Student: The target is the sporulation lipoprotein YhcN/YlaJ from Sporosarcina.

Target sequence: MNKNSSITVYFYKKEEKSIRNVALFFIIILTLLGCNRLENGVHIYNNSTATSEQAEEIFSRDDRLVSSNAIFNDNKIISGVTVKTFSRFRKEKIEKDLKKKLKEAYPEFEIVVSADNKIVHMTSKLIQDKDDKNLGKELKAIVSLLKEET

Starting minibinder: NPPDVGYDENGNEVSVKPLIENEGDYVYYYYEVIPGGMVYLIELRLPRDDYEKQRRAERIYRDFKRRFMAAKSLEERERLLAEFIRQLAEVAQ

Modelled complex:
Amino acid sequence: MNKNSSITVYFYKKEEKSIRNVALFFIIILTLLGCNRLENGVHIYNNSTATSEQAEEIFSRDDRLVSSNAIFNDNKIISGVTVKTFSRFRKEKIEKDLKKKLKEAYPEFEIVVSADNKIVHMTSKLIQDKDDKNLGKELKAIVSLLKEET
Amino acid sequence: NPPDVGYDENGNEVSVKPLIENEGDYVYYYYEVIPGGMVYLIELRLPRDDYEKQRRAERIYRDFKRRFMAAKSLEERERLLAEFIRQLAEVAQ
Repeated sequence: MNKNSSITVYFYKKEEKSIRNVALFFIIILTLLGCNRLENGVHIYNNSTATSEQAEEIFSRDDRLVSSNAIFNDNKIISGVTVKTFSRFRKEKIEKDLKKKLKEAYPEFEIVVSADNKIVHMTSKLIQDKDDKNLGKELKAIVSLLKEET
Repeated sequence: NPPDVGYDENGNEVSVKPLIENEGDYVYYYYEVIPGGMVYLIELRLPRDDYEKQRRAERIYRDFKRRFMAAKSLEERERLLAEFIRQLAEVAQ
């Protein structure tokens, strides 16, 4: 199932206007990020009676995040976040910080935050599919996976 | 405590900066790596449902950054960078 992996390498001298070329490379990447990329930023599927505005603010203000998914269902919030660090310790700190902030905003909710790539992917699919018939079962599956990996 | 940016004995920048982006069925890892004098831009694209490859790539990066930022010479940094690229290419197979 690894047929579509790829690696590409570019290089150039820094002292010869290389800042301009690096900036052009990042501008091209940022343009691609701004055009038709659905996975960046904050994505919330709210299937609850509470407003999700506070969660949107919490996620959007946190500059440690690349993207955030959150699903509100009944009294539960399940969130998958893509973070800028690869450190397991720092990922765990970010998870705890976000859970705390969300708990302060939504004290009656059961809250789960994960930076694990599998959980991020699963929450992305749930938000894209918007299939509320199976949402409860799929969220229970996510919680079960989190217990196995802890 | 591992810094993203440092400087060699000649004042040239030595740095490693990653960027992760999710798009469709893929996760993209972009690495800007400066061993001193040259800039390397590496794009690694992995299937978004291949979590083992993603974990391998992230582990390879963590180990690389630690050694790269601790290296004492341009020659060592370039050797580590070549190893990093080779290891990522193996993940991409």

Tutor: All structures and binding changes here are computed, not measured.

Student: If the binder acquires I42W/R45Y, which way does predicted binding move?

Tutor: Downward, so the starting sequence remains the working design. Binder Ile42 rests against target Ile7 and Val9, while Arg45, on the same strand, hydrogen-bonds to the backbone of target Asn4 and Ser6. The variant has no reliable placement; bulky rings may crowd this strand pairing.

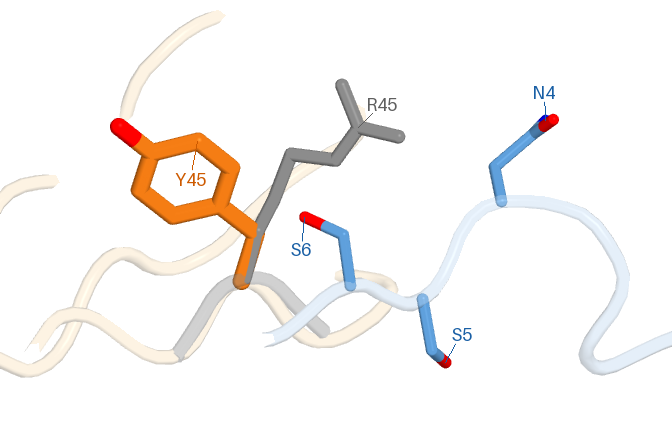
R45Y overlaid on the earlier pose near target Asn4, Ser5 and Ser6, with the old side chain gray, the new orange and target residues blue. In every panel, a dashed line is a polar contact in that particular model; the text goes by what most predictions agree on, which may be fewer bonds.

Student: Is N1D neutral for predicted binding?

Tutor: No, it is predicted to help, and we keep it. Binder Asn1, in a loop, has no steady partner, whereas Asp1 forms a salt bridge with target Arg90. That pairing plausibly outweighs a new close approach of like charges, binder Arg62 and target Arg88.

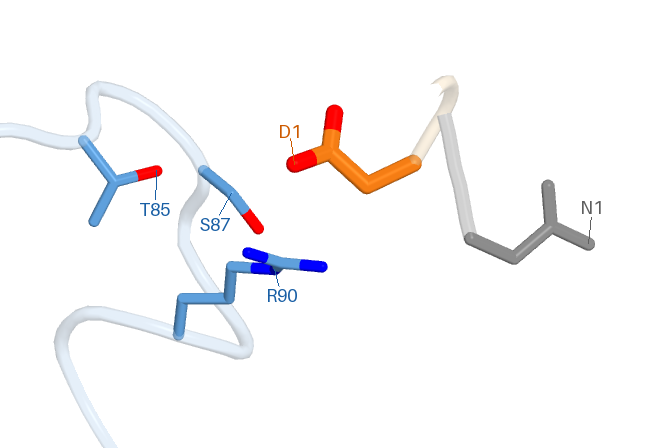
N1D near target Ser87 and Arg90, with the old binder overlaid on the new pose.

Student: Would you expect A92Y to loosen the hold?

Tutor: Yes, the modelled hold loosens greatly. Ala92, on the binder's second helix, nestles against target Ser5 and Ser6. Tyrosine leaves the pose uncertain, perhaps for lack of room.

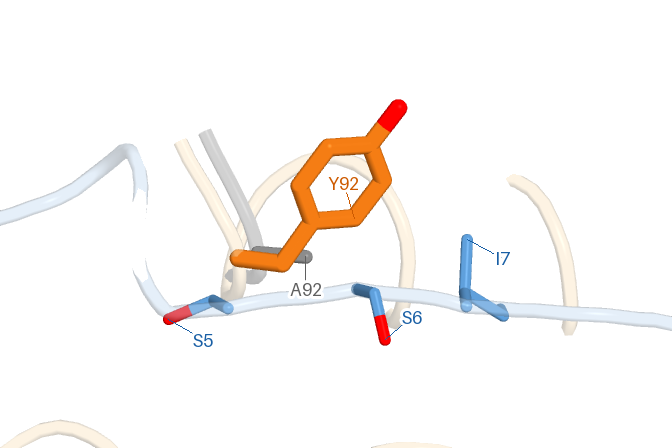
A92Y overlaid on the earlier pose beside target Ser5, Ser6 and Ile7.

Student: Does E13D/I34V/Y61L/L88M improve on the working design?

Tutor: No, predicted binding declines sharply. Binder Glu13 forms a salt bridge with target Lys14, which Ile34 grazes; binder Tyr61 and Leu88 lean on target Phe86 and Ile7, respectively. Shorter or reshaped side chains could spoil these fits, but no dependable pose shows which.

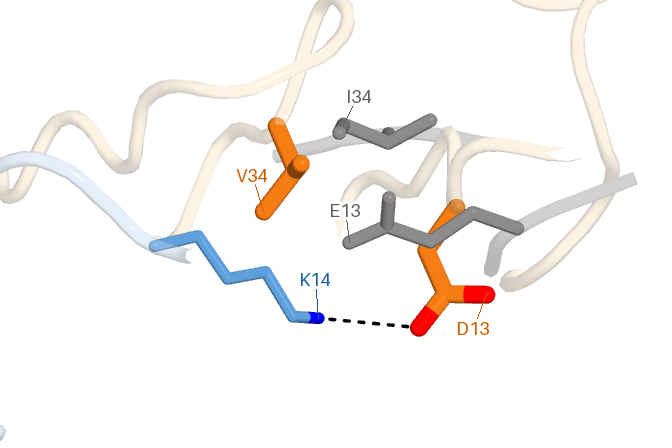
E13D/I34V near target Lys14.

Student: Assume E23I/V39W is introduced. Is binding predicted to drop?

Tutor: Yes, steeply. Binder Glu23 only brushes target Arg37, while Val39 pairs its backbone with target Tyr12 and touches Tyr12 and Lys14. With the variant's placement unresolved, neither mutation can be singled out.

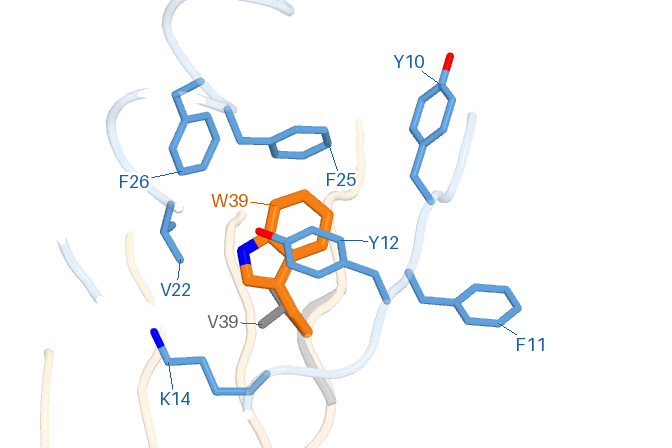
V39W overlaid on the earlier pose near target Tyr12, Lys14 and Phe25.

Student: Would E13L/E58K be expected to raise or lower binding?

Tutor: It is predicted to lower it greatly. Leucine cannot keep binder Glu13's salt bridge to target Lys14. Glu58, on the binder's first helix, touches target Phe86, pairs with Lys91 and hydrogen-bonds to Asn117. Reversing its charge could repel that lysine, though no clear pose emerges.

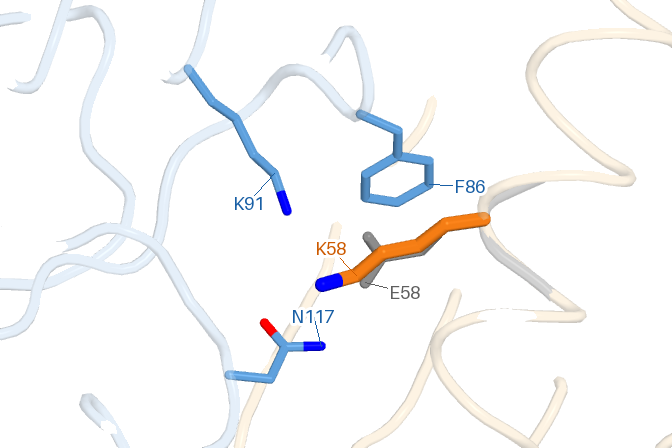
E58K overlaid on the earlier pose near target Phe86, Lys91 and Asn117.

Student: Suppose we add E23R/L41M/R48Q/E58S. Where does computed binding go?

Tutor: Far downward in the prediction, with no settled pose. Binder Arg48 and Glu58 give up the charges that pair with target Glu39 and Lys91, a plausible cost. Binder Leu41's fit against target Tyr12 and Phe25 may also suffer, and position 23 turns positive near target Arg37.

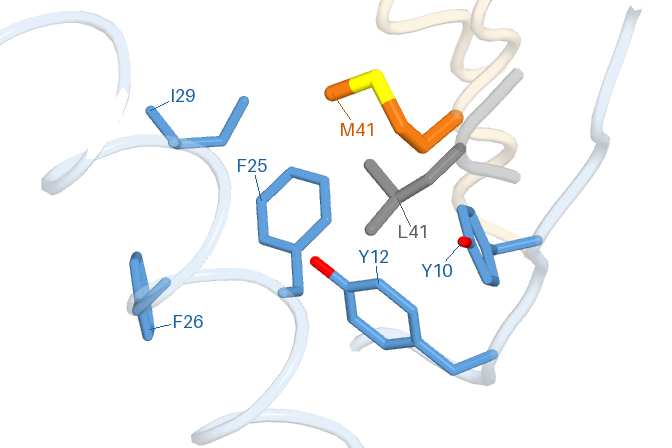
L41M near target Tyr10, Tyr12 and Phe25.

Student: Is V39W alone a neutral change?

Tutor: No, it is predicted to be very detrimental, leaving no trustworthy pose. In this background, the space binder Val39 fills beside target Tyr12 and Lys14 may not suit a large ring.

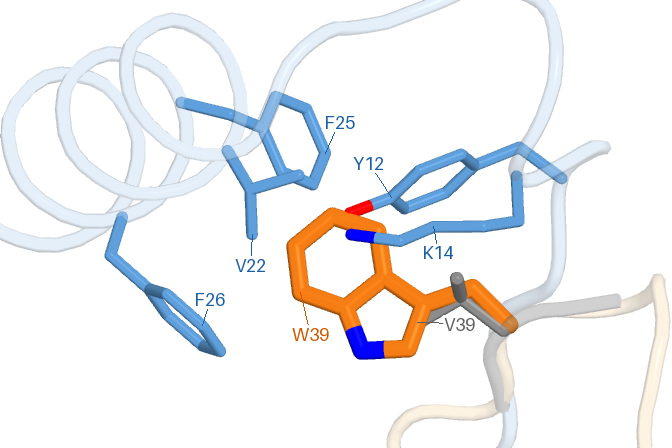
V39W overlaid on the earlier pose beside target Tyr12, Lys14 and Val22.

Student: Would you expect L19V/E21Q/E23I/V39W to loosen the hold?

Tutor: No, it is predicted to tighten it, and this becomes the working design. Binder Ile23 now lies against target Thr31, Leu32, Asn36 and Leu38, a partly greasy patch. Binder Trp39 retains the backbone bond to target Tyr12 and touches Tyr12 and Arg20. Binder Gln21 still contacts target Leu38, and Val19 grazes target Leu24 and Ile28. Binder Gly24 gains a backbone bond to target Arg37, while Glu13 and Gly37 lose their bonds to target Lys14.

Since E23I/V39W fares badly without them, L19V, E21Q or both apparently change what the interface accommodates. The contacts don't show how.

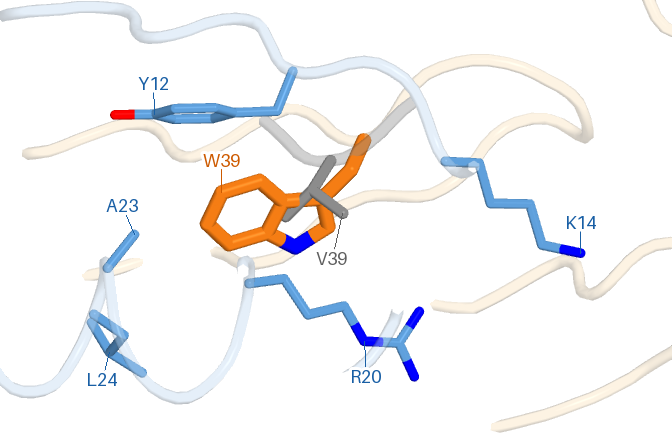
V39W near target Tyr12, Lys14 and Arg20.

Student: Is the D1R/Y51A version predicted to bind better?

Tutor: No, computed binding falls heavily, and the pose becomes uncertain. Binder Arg1 would face target Arg90 with a like charge. Alanine also removes the ring of binder Tyr51, which lies along target Asn117, Lys118 and His121 and hydrogen-bonds to that histidine. Either loss could matter.

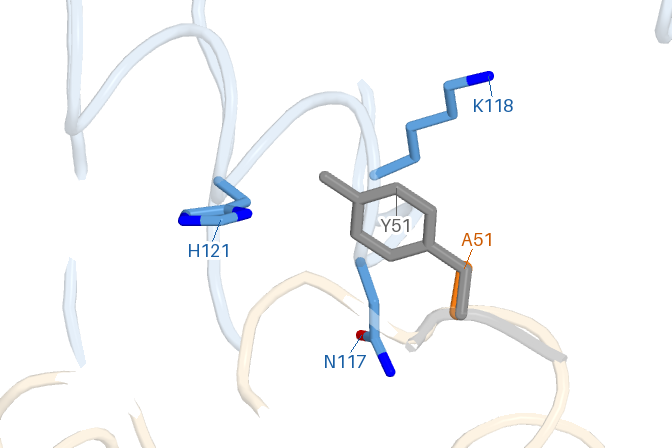
Y51A overlaid on the earlier pose near target Asn117, Lys118 and His121.

Student: With V19L/Y40V, is binding predicted to drop?

Tutor: No, it is predicted to rise, and both mutations carry forward. Restored binder Leu19 has no steady target contact, and Val40 touches target Phe11 as tyrosine does. Elsewhere, binder Asn12 gains a hydrogen bond to target Lys14, and binder Ile20 and Ala92 reach target Thr82 and Ile7, respectively. Valine favors strands and may help the sheet settle, but its effect isn't isolated.

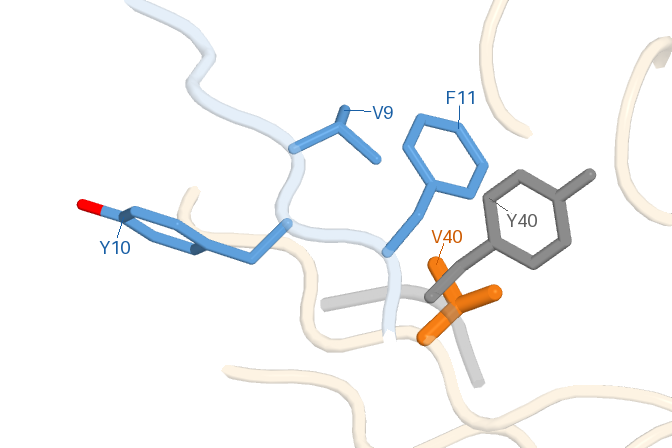
Y40V beside target Val9, Tyr10 and Phe11.

Student: Would L19A/L41T/L46M/Y61F be expected to raise or lower binding?

Tutor: The model has it falling substantially, with no reliable placement. Binder Leu41 pairs with and rests on target Tyr10, and threonine offers less nonpolar surface. Binder Tyr61, against target Phe86, loses its hydroxyl. Binder Leu46 merely skims target Ser5 and Leu19 has no steady partner, so the cause stays open.

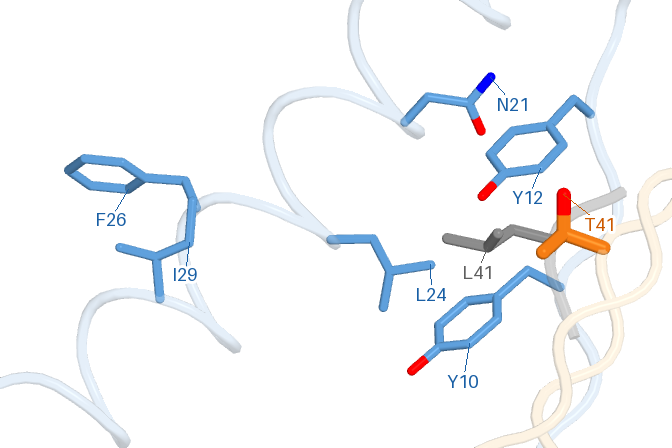
L41T near target Tyr10, Tyr12 and Phe26.

Student: If the working design acquires E58V/R62I, which way does modelled binding move?

Tutor: Sharply downward, most likely. Valine cannot reproduce binder Glu58's bonds to target Lys91 and Asn117. Binder Arg62 touches target Phe86 and Arg88 and hydrogen-bonds to Phe86's backbone. The pose is unresolved, but this site seems to need polar groups.

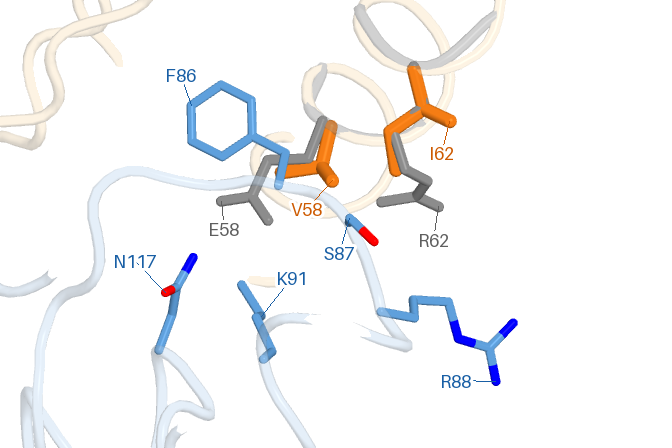
E58V/R62I overlaid on the earlier pose near target Phe86, Arg88 and Lys91.

Student: Is Y51I/E58D neutral?

Tutor: No, it is strongly detrimental in the model, with no clear pose. Isoleucine lacks binder Tyr51's ring and hydrogen bond to target His121. Binder Asp58 keeps the charge but may fall short of target Lys91 and Asn117.

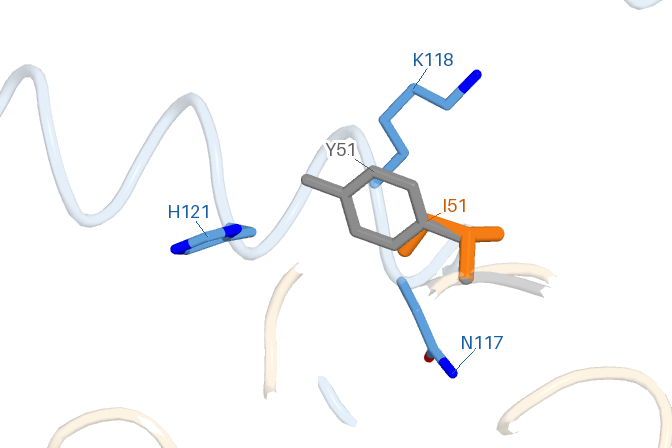
Y51I overlaid on the earlier pose near target Asn117, Lys118 and His121.

Student: Would you expect E32I/L46N to weaken the grip?

Tutor: Yes, the predicted grip weakens greatly and the placement turns doubtful. Binder Glu32 has no steady target partner and Leu46 hardly reaches target Ser5, so contacts don't explain it. Both sit in strands, and the binder's own fold may suffer.

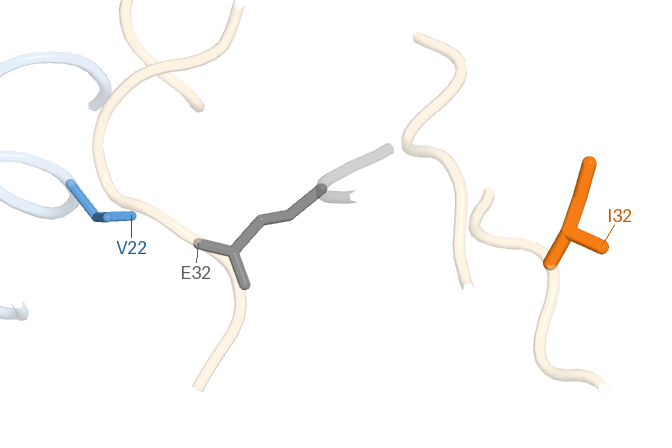
E32I overlaid on the earlier pose near target Val22.

Student: Is P18S expected to improve binding?

Tutor: No, predicted binding declines steeply. Binder Pro18 sits against target Phe86. Serine gives up that nonpolar ring and its backbone rigidity, which may explain why no firm pose remains.

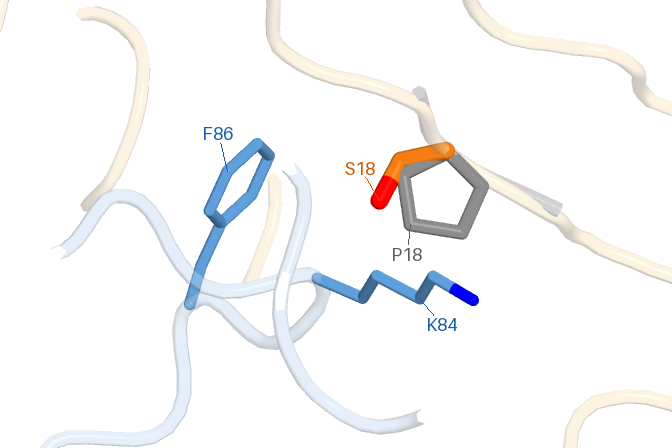
P18S overlaid on the earlier pose near target Lys84 and Phe86.

Student: Which design is best overall?

Tutor: The one carrying N1D/E21Q/E23I/V39W/Y40V. It is predicted to bind far better than the start, with a confidently modelled interface.

Final sequence: DPPDVGYDENGNEVSVKPLIQNIGDYVYYYYEVIPGGMWVLIELRLPRDDYEKQRRAERIYRDFKRRFMAAKSLEERERLLAEFIRQLAEVAQ

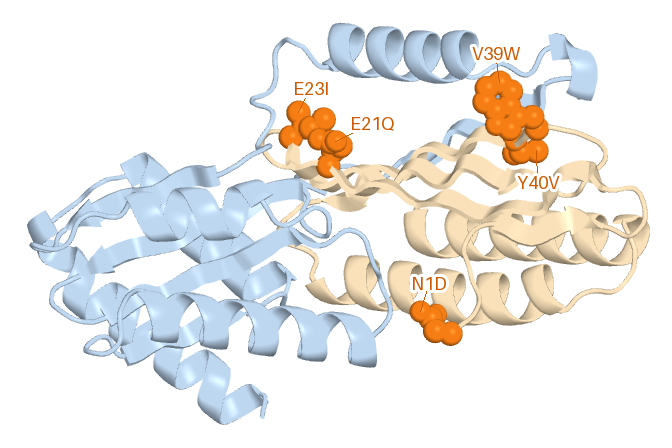
The whole final complex, target pale blue and binder pale orange, with side chains that differ from the start as orange spheres.

Student: What does this target want from a binder?

Tutor: The predictions favor a binder strand, positions 39 to 45, paired with the target's backbone from Ser6 to Tyr12. Nonpolar binder residues Val40, Leu41, Ile42, Ile85 and Leu88 cover target Ile7, Val9, Tyr10 and Phe11, with a small Ala92 alongside. Binder Pro18, Ile20 and tyrosines 29, 31 and 61 surround target Phe86, and binder Ile23 meets target Leu38.

They also favor matched polar partners: binder Asp1 with target Arg90, binder Glu58 with target Lys91, binder Arg48 with target Glu39, binder Tyr51 with target His121, and binder Arg62 with target Phe86's backbone.

They disfavor bulk at binder position 92 and serine at 18. Variants that change Glu58 or Tyr51 all fare badly, though always with other mutations present. Tryptophan at 39 is favored only alongside changes on the binder's second strand, so judge such mutations in combination.